Designing a minibinder against a DUF3088 domain-containing protein

The target is a bacterial DUF3088 domain-containing protein, or possibly one domain of it. The site spans a short helix, nearby strands and their loops.

Target sequence: MRDTLYVLRPGFSDKGAVWFCPYSAQVIGLLTYYPRLRETLDVVELDFMKPRYPVATLLGEDHQSLPVLVLGAGSPSSAKDVHVEEAGGVRYVSKTIEILRYLAATRGLPAPH

Starting binder, 67 residues: MEELIEEVVENMDNLRVVDRALRRLAKRYGRAKAAALYALYFRVRRGGRVSRRALRRFRREAREALR

The binder's second helix lies against target Y53 and T57, while its third runs past target P54 and L58 to the strand carrying D42 and V44. All structures and binding outcomes here come from a prediction model, and none is measured. Each step makes substitutions in the best binder so far, called the reference.

1. A35→I/L40→M changes the third helix, where A35 rests on target L58 and L40 has no lasting contact. The model's output is greatly impaired binding, so the starting design stays. The variant cannot be placed reliably. Branched isoleucine may be too bulky for the alanine's space.

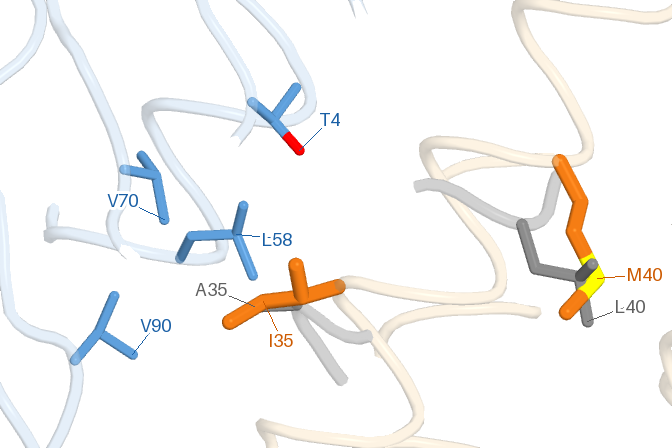
A35→I/L40→M near target T4, L58, V70 and V90, with old side chains gray, new ones orange and target residues blue. Each close-up shows one of several predicted models, with close polar atoms joined by dashes; the description keeps to bonds found in a majority of the models.

2. A32→Q/R46→E replaces an alanine grazing target G88, G89 and V90, and an arginine grazing target D42. In a word, the prediction is better, and this becomes the reference. Q32 reaches lightly across target M1, L71 to A73 and G89 to R91, while E46 has no steady partner. Glutamine's reach may help, though the charge reversal could also contribute.

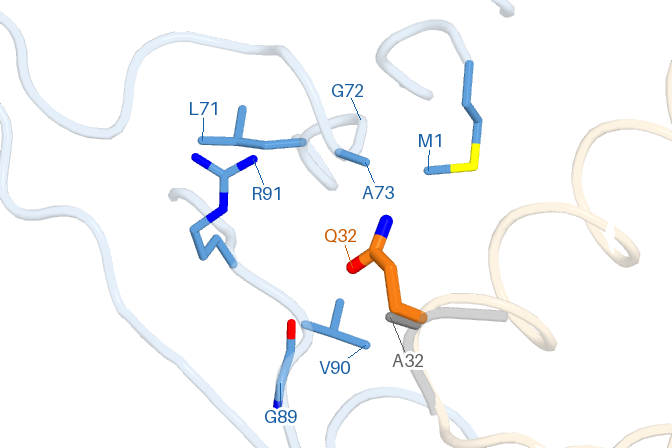
A32→Q among target M1, L71 to A73 and G89 to R91.

3. L15→I/A35→E alters the residues resting on target Y53 and L58, respectively. By the model's reckoning, this is a far weaker binder than the reference, and it is dropped. No dependable complex emerges, plausibly because burying a charge against leucine is costly.

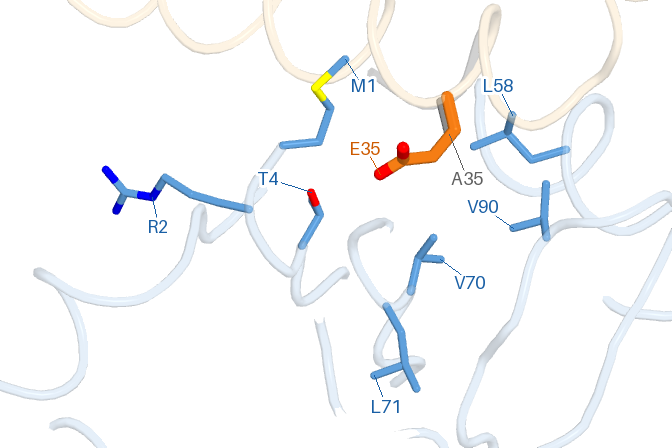
A35→E beside target T4, L58, V70 and V90.

4. R23→K/A36→R changes the residues lying against target T57 and M1. Judged against the reference, the pair confers about the same predicted binding and is not kept. Both contacts survive, suggesting that these positions have room for long, flexible side chains.

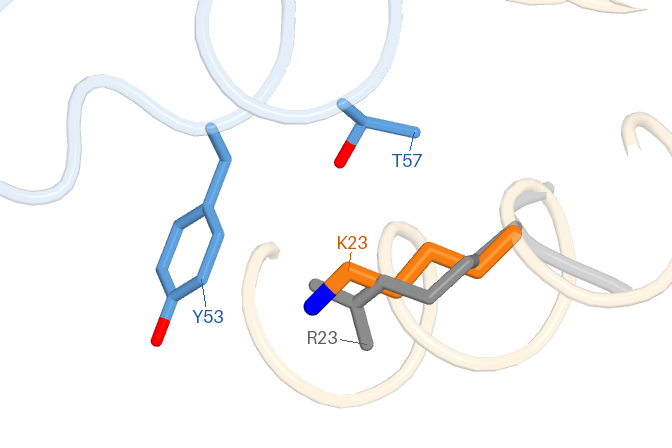
R23→K with target Y53 and T57.

5. R16→K/F42→P replaces an arginine brushing target Y53 and a ring seated on target V44 and P54. Predicted engagement of the target wanes sharply, and the reference stands. The binder's placement becomes uncertain. Proline removes the aromatic surface and may kink the helix, making it the likelier cause.

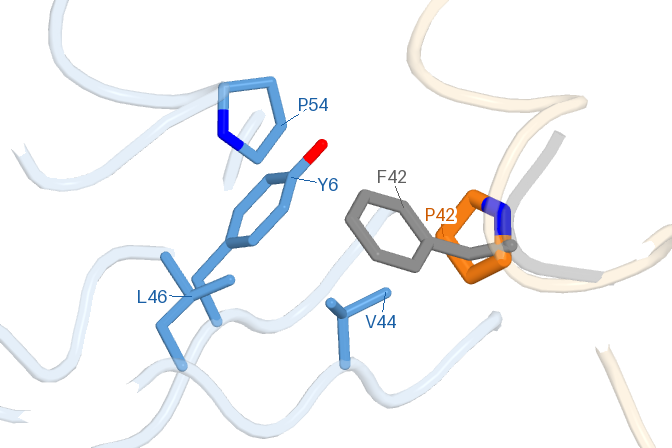
F42→P facing target Y6, V44, L46 and P54.

6. R16→L/A35→L puts leucines at the light contact with target Y53 and the close one with target L58. The model reports severely impaired binding, so neither is retained. There is no trustworthy arrangement to inspect, but crowding at binder position 35 is again a plausible reason.

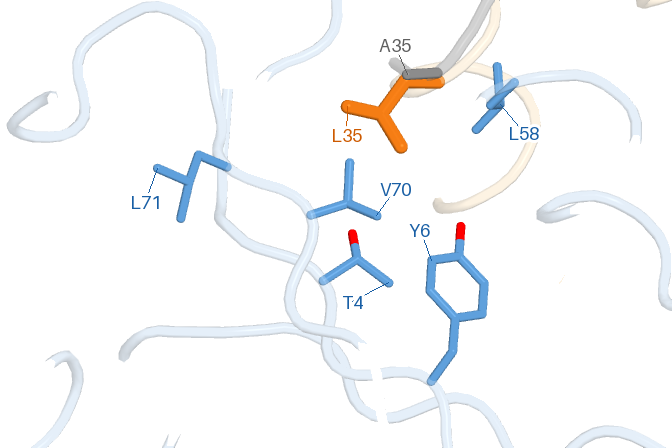
A35→L near target T4, Y6, L58 and V70.

7. A36→E/G47→R changes an alanine touching target M1 and a glycine with no steady contact. My one-word summary of the prediction is better, and both substitutions join the reference. E36 still touches target M1 and R47 finds no partner, so the contacts do not explain the gain. An acid may suit the target's positively charged amino terminus, or replacing glycine may steady the helix.

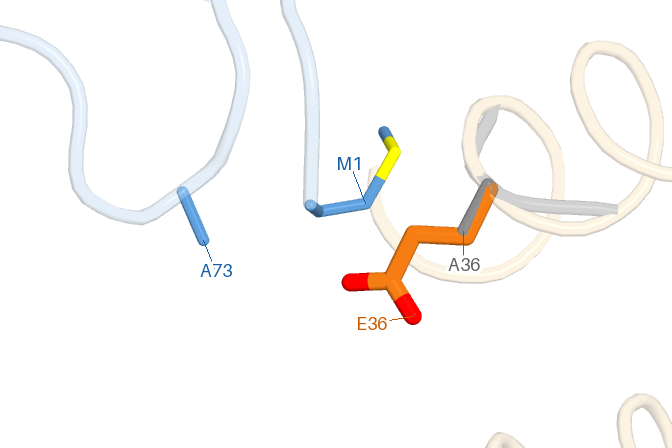
A36→E beside target M1 and A73.

8. R31→K/E36→R replaces the glutamate on target M1 and an arginine that now leans on target L58 and G88, hydrogen bonding to the L58 backbone. The model reckons this a weaker binder, and the reference holds. K31 keeps the hydrogen bond and the G88 contact but no longer packs against L58. Binder Y38 gains contact with target T57, while binder R43 loses its packing against target D42. Either the shorter lysine or the charge reversal could be responsible.

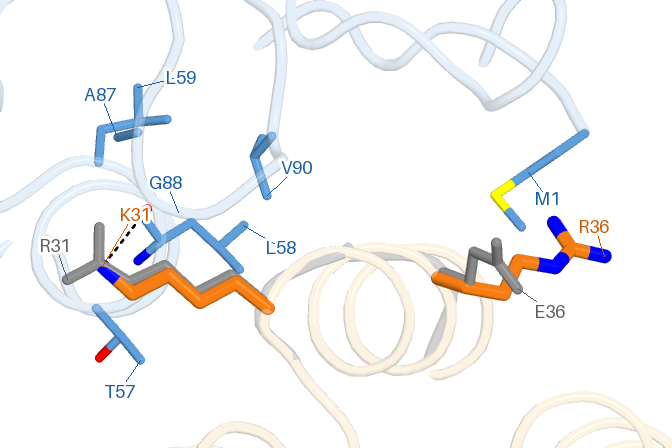
R31→K/E36→R with target M1, L58 and G88.

9. Q32→E/E36→R changes the glutamine skimming target M1, L71, A73, G89 and V90, and the glutamate on target M1. Against the reference, it confers diminished predicted binding and is set aside. E32 touches the target only lightly and R36 stays on M1. Binder R31 loses its hydrogen bond, and binder R43 again loses packing. The overlap with step 8 casts suspicion on E36→R without isolating it.

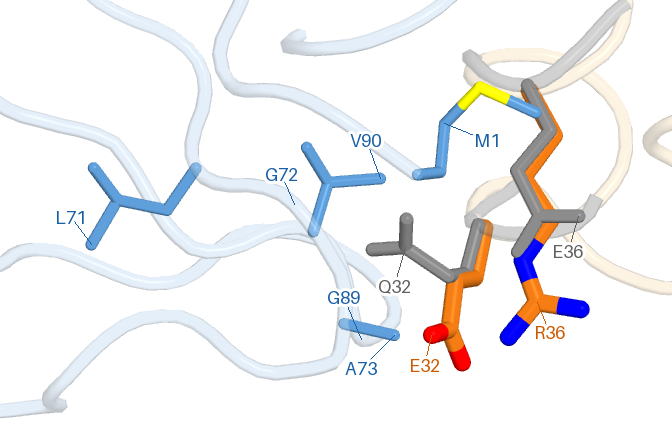
Q32→E/E36→R near target M1, A73, G89 and V90.

10. In D19→V/R43→H, the aspartate lies against target Y53 and hydrogen bonds to target T57, while the arginine forms a salt bridge with target D42. Modelled engagement falls steeply, leaving the reference in place. The variant finds no convincing position, perhaps because polar anchors on both helices are altered together.

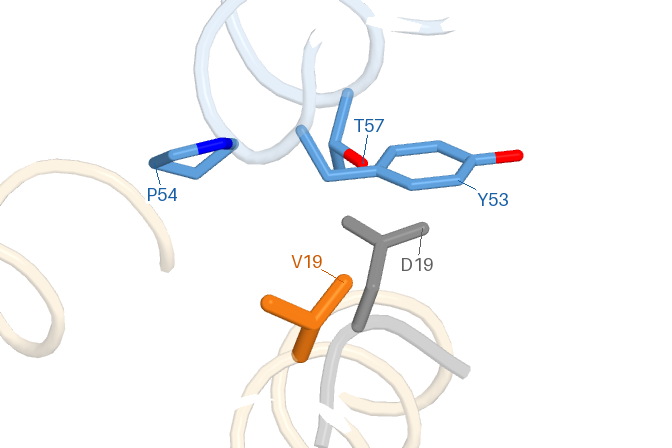
D19→V facing target Y53, P54 and T57.

11. R23→E/R43→W replaces the arginines that meet target T57 and D42. The model returns greatly impaired binding, and the pair is discarded. No reliable complex forms. Tryptophan cannot make the salt bridge and may be too large, while E23 could repel the binder's own D19 one turn away.

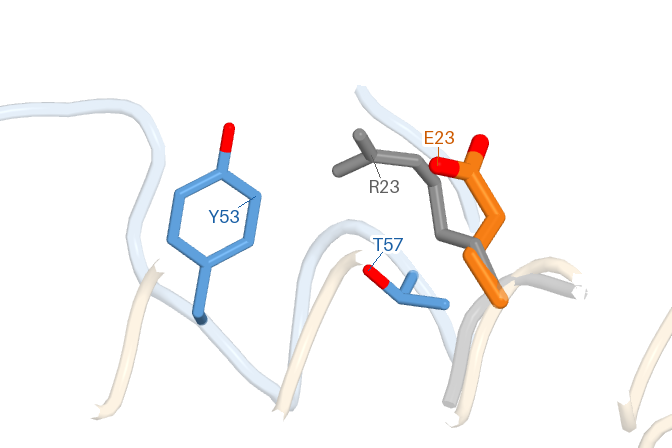
R23→E beside target Y53 and T57.

12. L15→M/E36→K changes the residues against target Y53 and M1. Summed up briefly, the prediction is far worse, so the reference stays. Both contacts persist, binder Y38 picks up target T57, and binder R43 loses packing against target D42. These shifts hardly explain so large a drop, although another positive residue replacing E36 fits a preference for acid there.

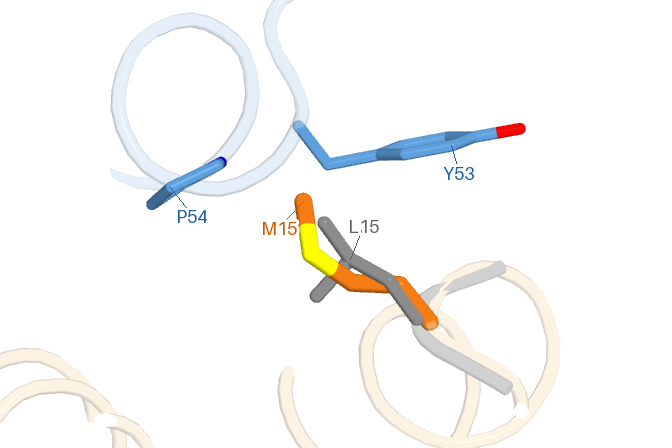
L15→M with target Y53 and P54.

13. Q32→L/A39→L alters two light contacts, the first around target A73 and G89, the second with target T4 and D42. By the model's estimate, the variant is a much weaker binder, and it is not kept. Its position is unresolved. Leucine might crowd the target's strands from position 39, or suit the loop backbones less well than polar glutamine at 32.

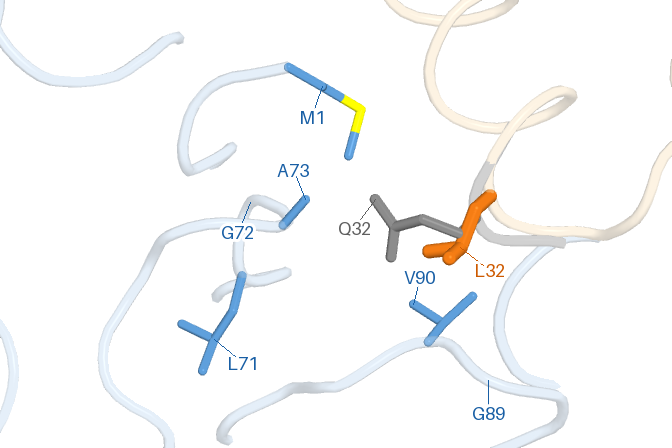
Q32→L among target M1, L71, A73 and V90.

14. A35→P/Y38→L replaces two neighbours of target L58, with the tyrosine also covering target P54. Compared with the reference, it confers greatly diminished binding in the model and is dropped. The binder has no dependable placement. Proline may distort the helix here, and leucine lacks the flat ring that suits target P54.

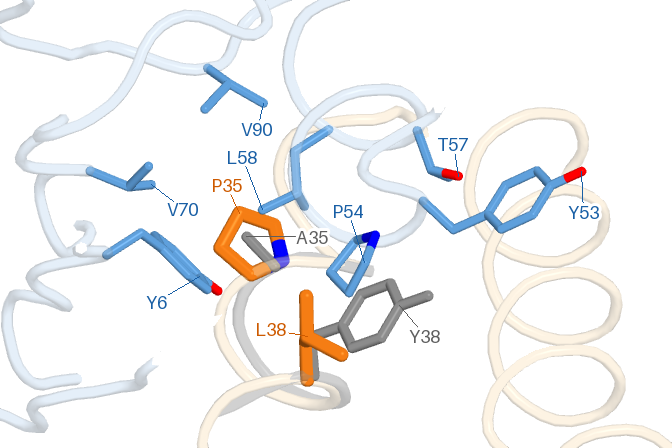
A35→P/Y38→L near target Y6, P54 and L58.

15. D19→H/A35→E changes the aspartate at target Y53 and T57 and the alanine at target L58. Computed engagement weakens drastically, and the reference is unchanged. No clear binding arrangement emerges. A35→E may repeat the charge burial suspected in step 3, while histidine may not reproduce the aspartate's hydrogen bond.

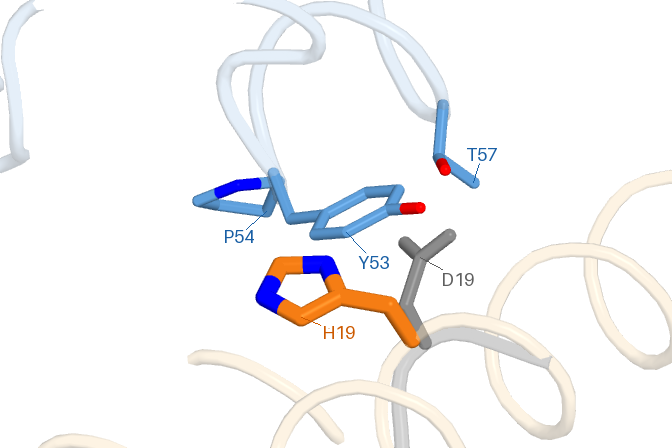
D19→H with target Y53, P54 and T57, the variant laid onto the earlier design's pose.

16. A39→P/F42→Y replaces the alanine grazing target T4 and D42 and the phenylalanine on target V44 and P54. The model's output is improved binding, making this the reference. P39 sits firmly against T4 and D42. Y42 keeps V44, leaves P54 and hydrogen bonds to the backbone of target E45. Binder L22 now meets target P54, binder Y38 trades target L58 for Y6, and binder R43 loses packing but keeps its salt bridge. Compact proline probably fills a small gap while tyrosine's hydroxyl satisfies a strand edge, but their contributions cannot be separated.

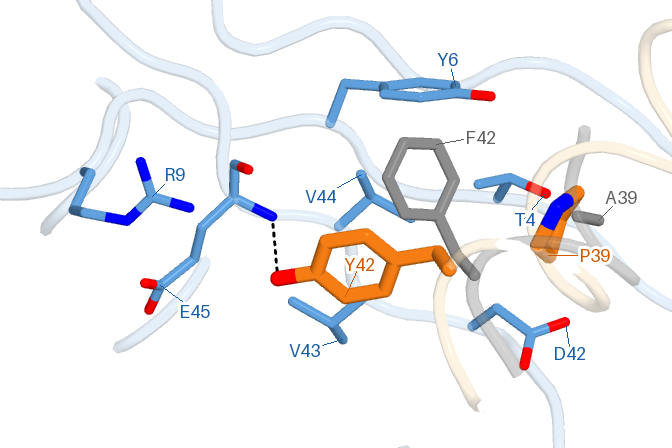
A39→P/F42→Y against target T4, D42, V44 and E45.

17. D19→I/L22→Y changes the hydrogen bond partner of target T57 and the leucine on target P54. In short, the prediction is much worse, and neither substitution is carried forward. The complex is too uncertain to read. Isoleucine's side chain cannot hydrogen bond, and tyrosine may overfill the space beside P54.

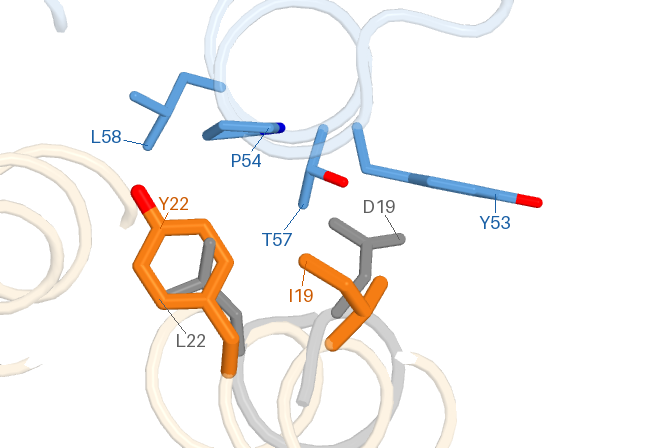
D19→I/L22→Y near target Y53, P54, T57 and L58.

18. A35→S/R43→H replaces the alanine on target L58 and the arginine that pairs with target D42 but lies near the like-charged target R2. By the model's reckoning, this binds about as well as the reference, which is retained. Small S35 still fits against L58, and H43 hydrogen bonds to D42. Less repulsion from R2 may offset the lost salt bridge. Tolerance of histidine here also points toward D19→V as the main problem in step 10.

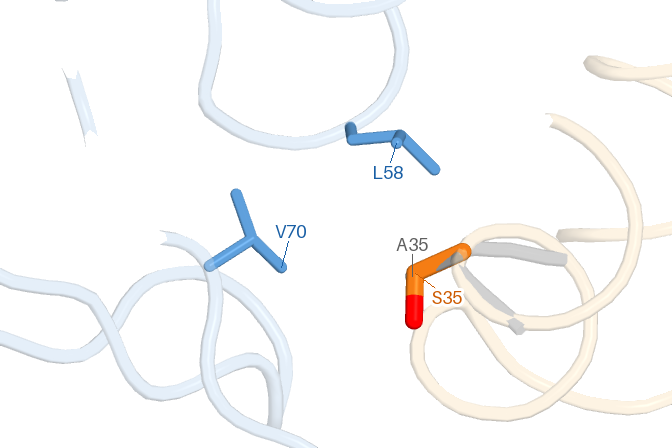
A35→S beside target L58 and V70.

The best design comes from step 16 and carries A32→Q/A36→E/A39→P/F42→Y/R46→E/G47→R. Its predicted binding is far better than the starting design's, and its interface is modelled with confidence.

Final binder: MEELIEEVVENMDNLRVVDRALRRLAKRYGRQKAAELYPLYYRVRERGRVSRRALRRFRREAREALR

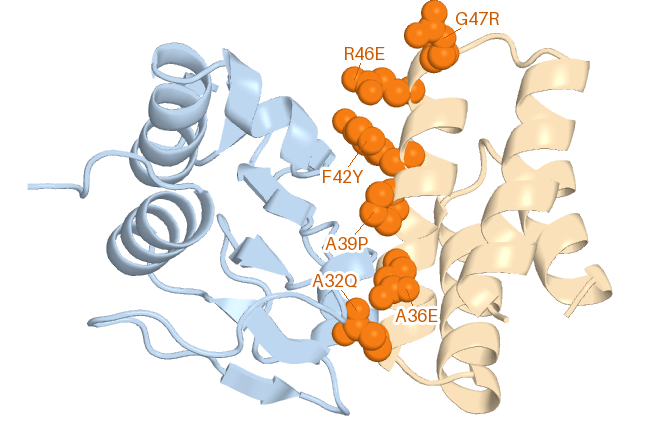
The final complex, with the target pale blue, the binder pale orange and side chains that differ from the start as orange spheres.

The predictions favor a third helix that combines small residues with aromatic ones, though paired substitutions leave each position's role an inference. Binder position 35 suits alanine or serine against target L58, and proline at 39 fits against target T4 and D42. Binder Y38 covers target Y6 and P54, while binder Y42 rests on target V44 and bonds to the E45 backbone.

Around this core, they favor polar partners: binder D19 for target T57, R31 for the target's L58 backbone, Q32 beside target A73, glutamate at 36, and arginine or histidine at 43 for target D42. Binder L15, L22 and R23 complete the contact with target Y53, P54 and T57, with lysine tolerated at 23. The predictions argue against bulky or charged residues at 35, replacing D19, removing the aromatic ring at 38 or 42, and turning E36 positive.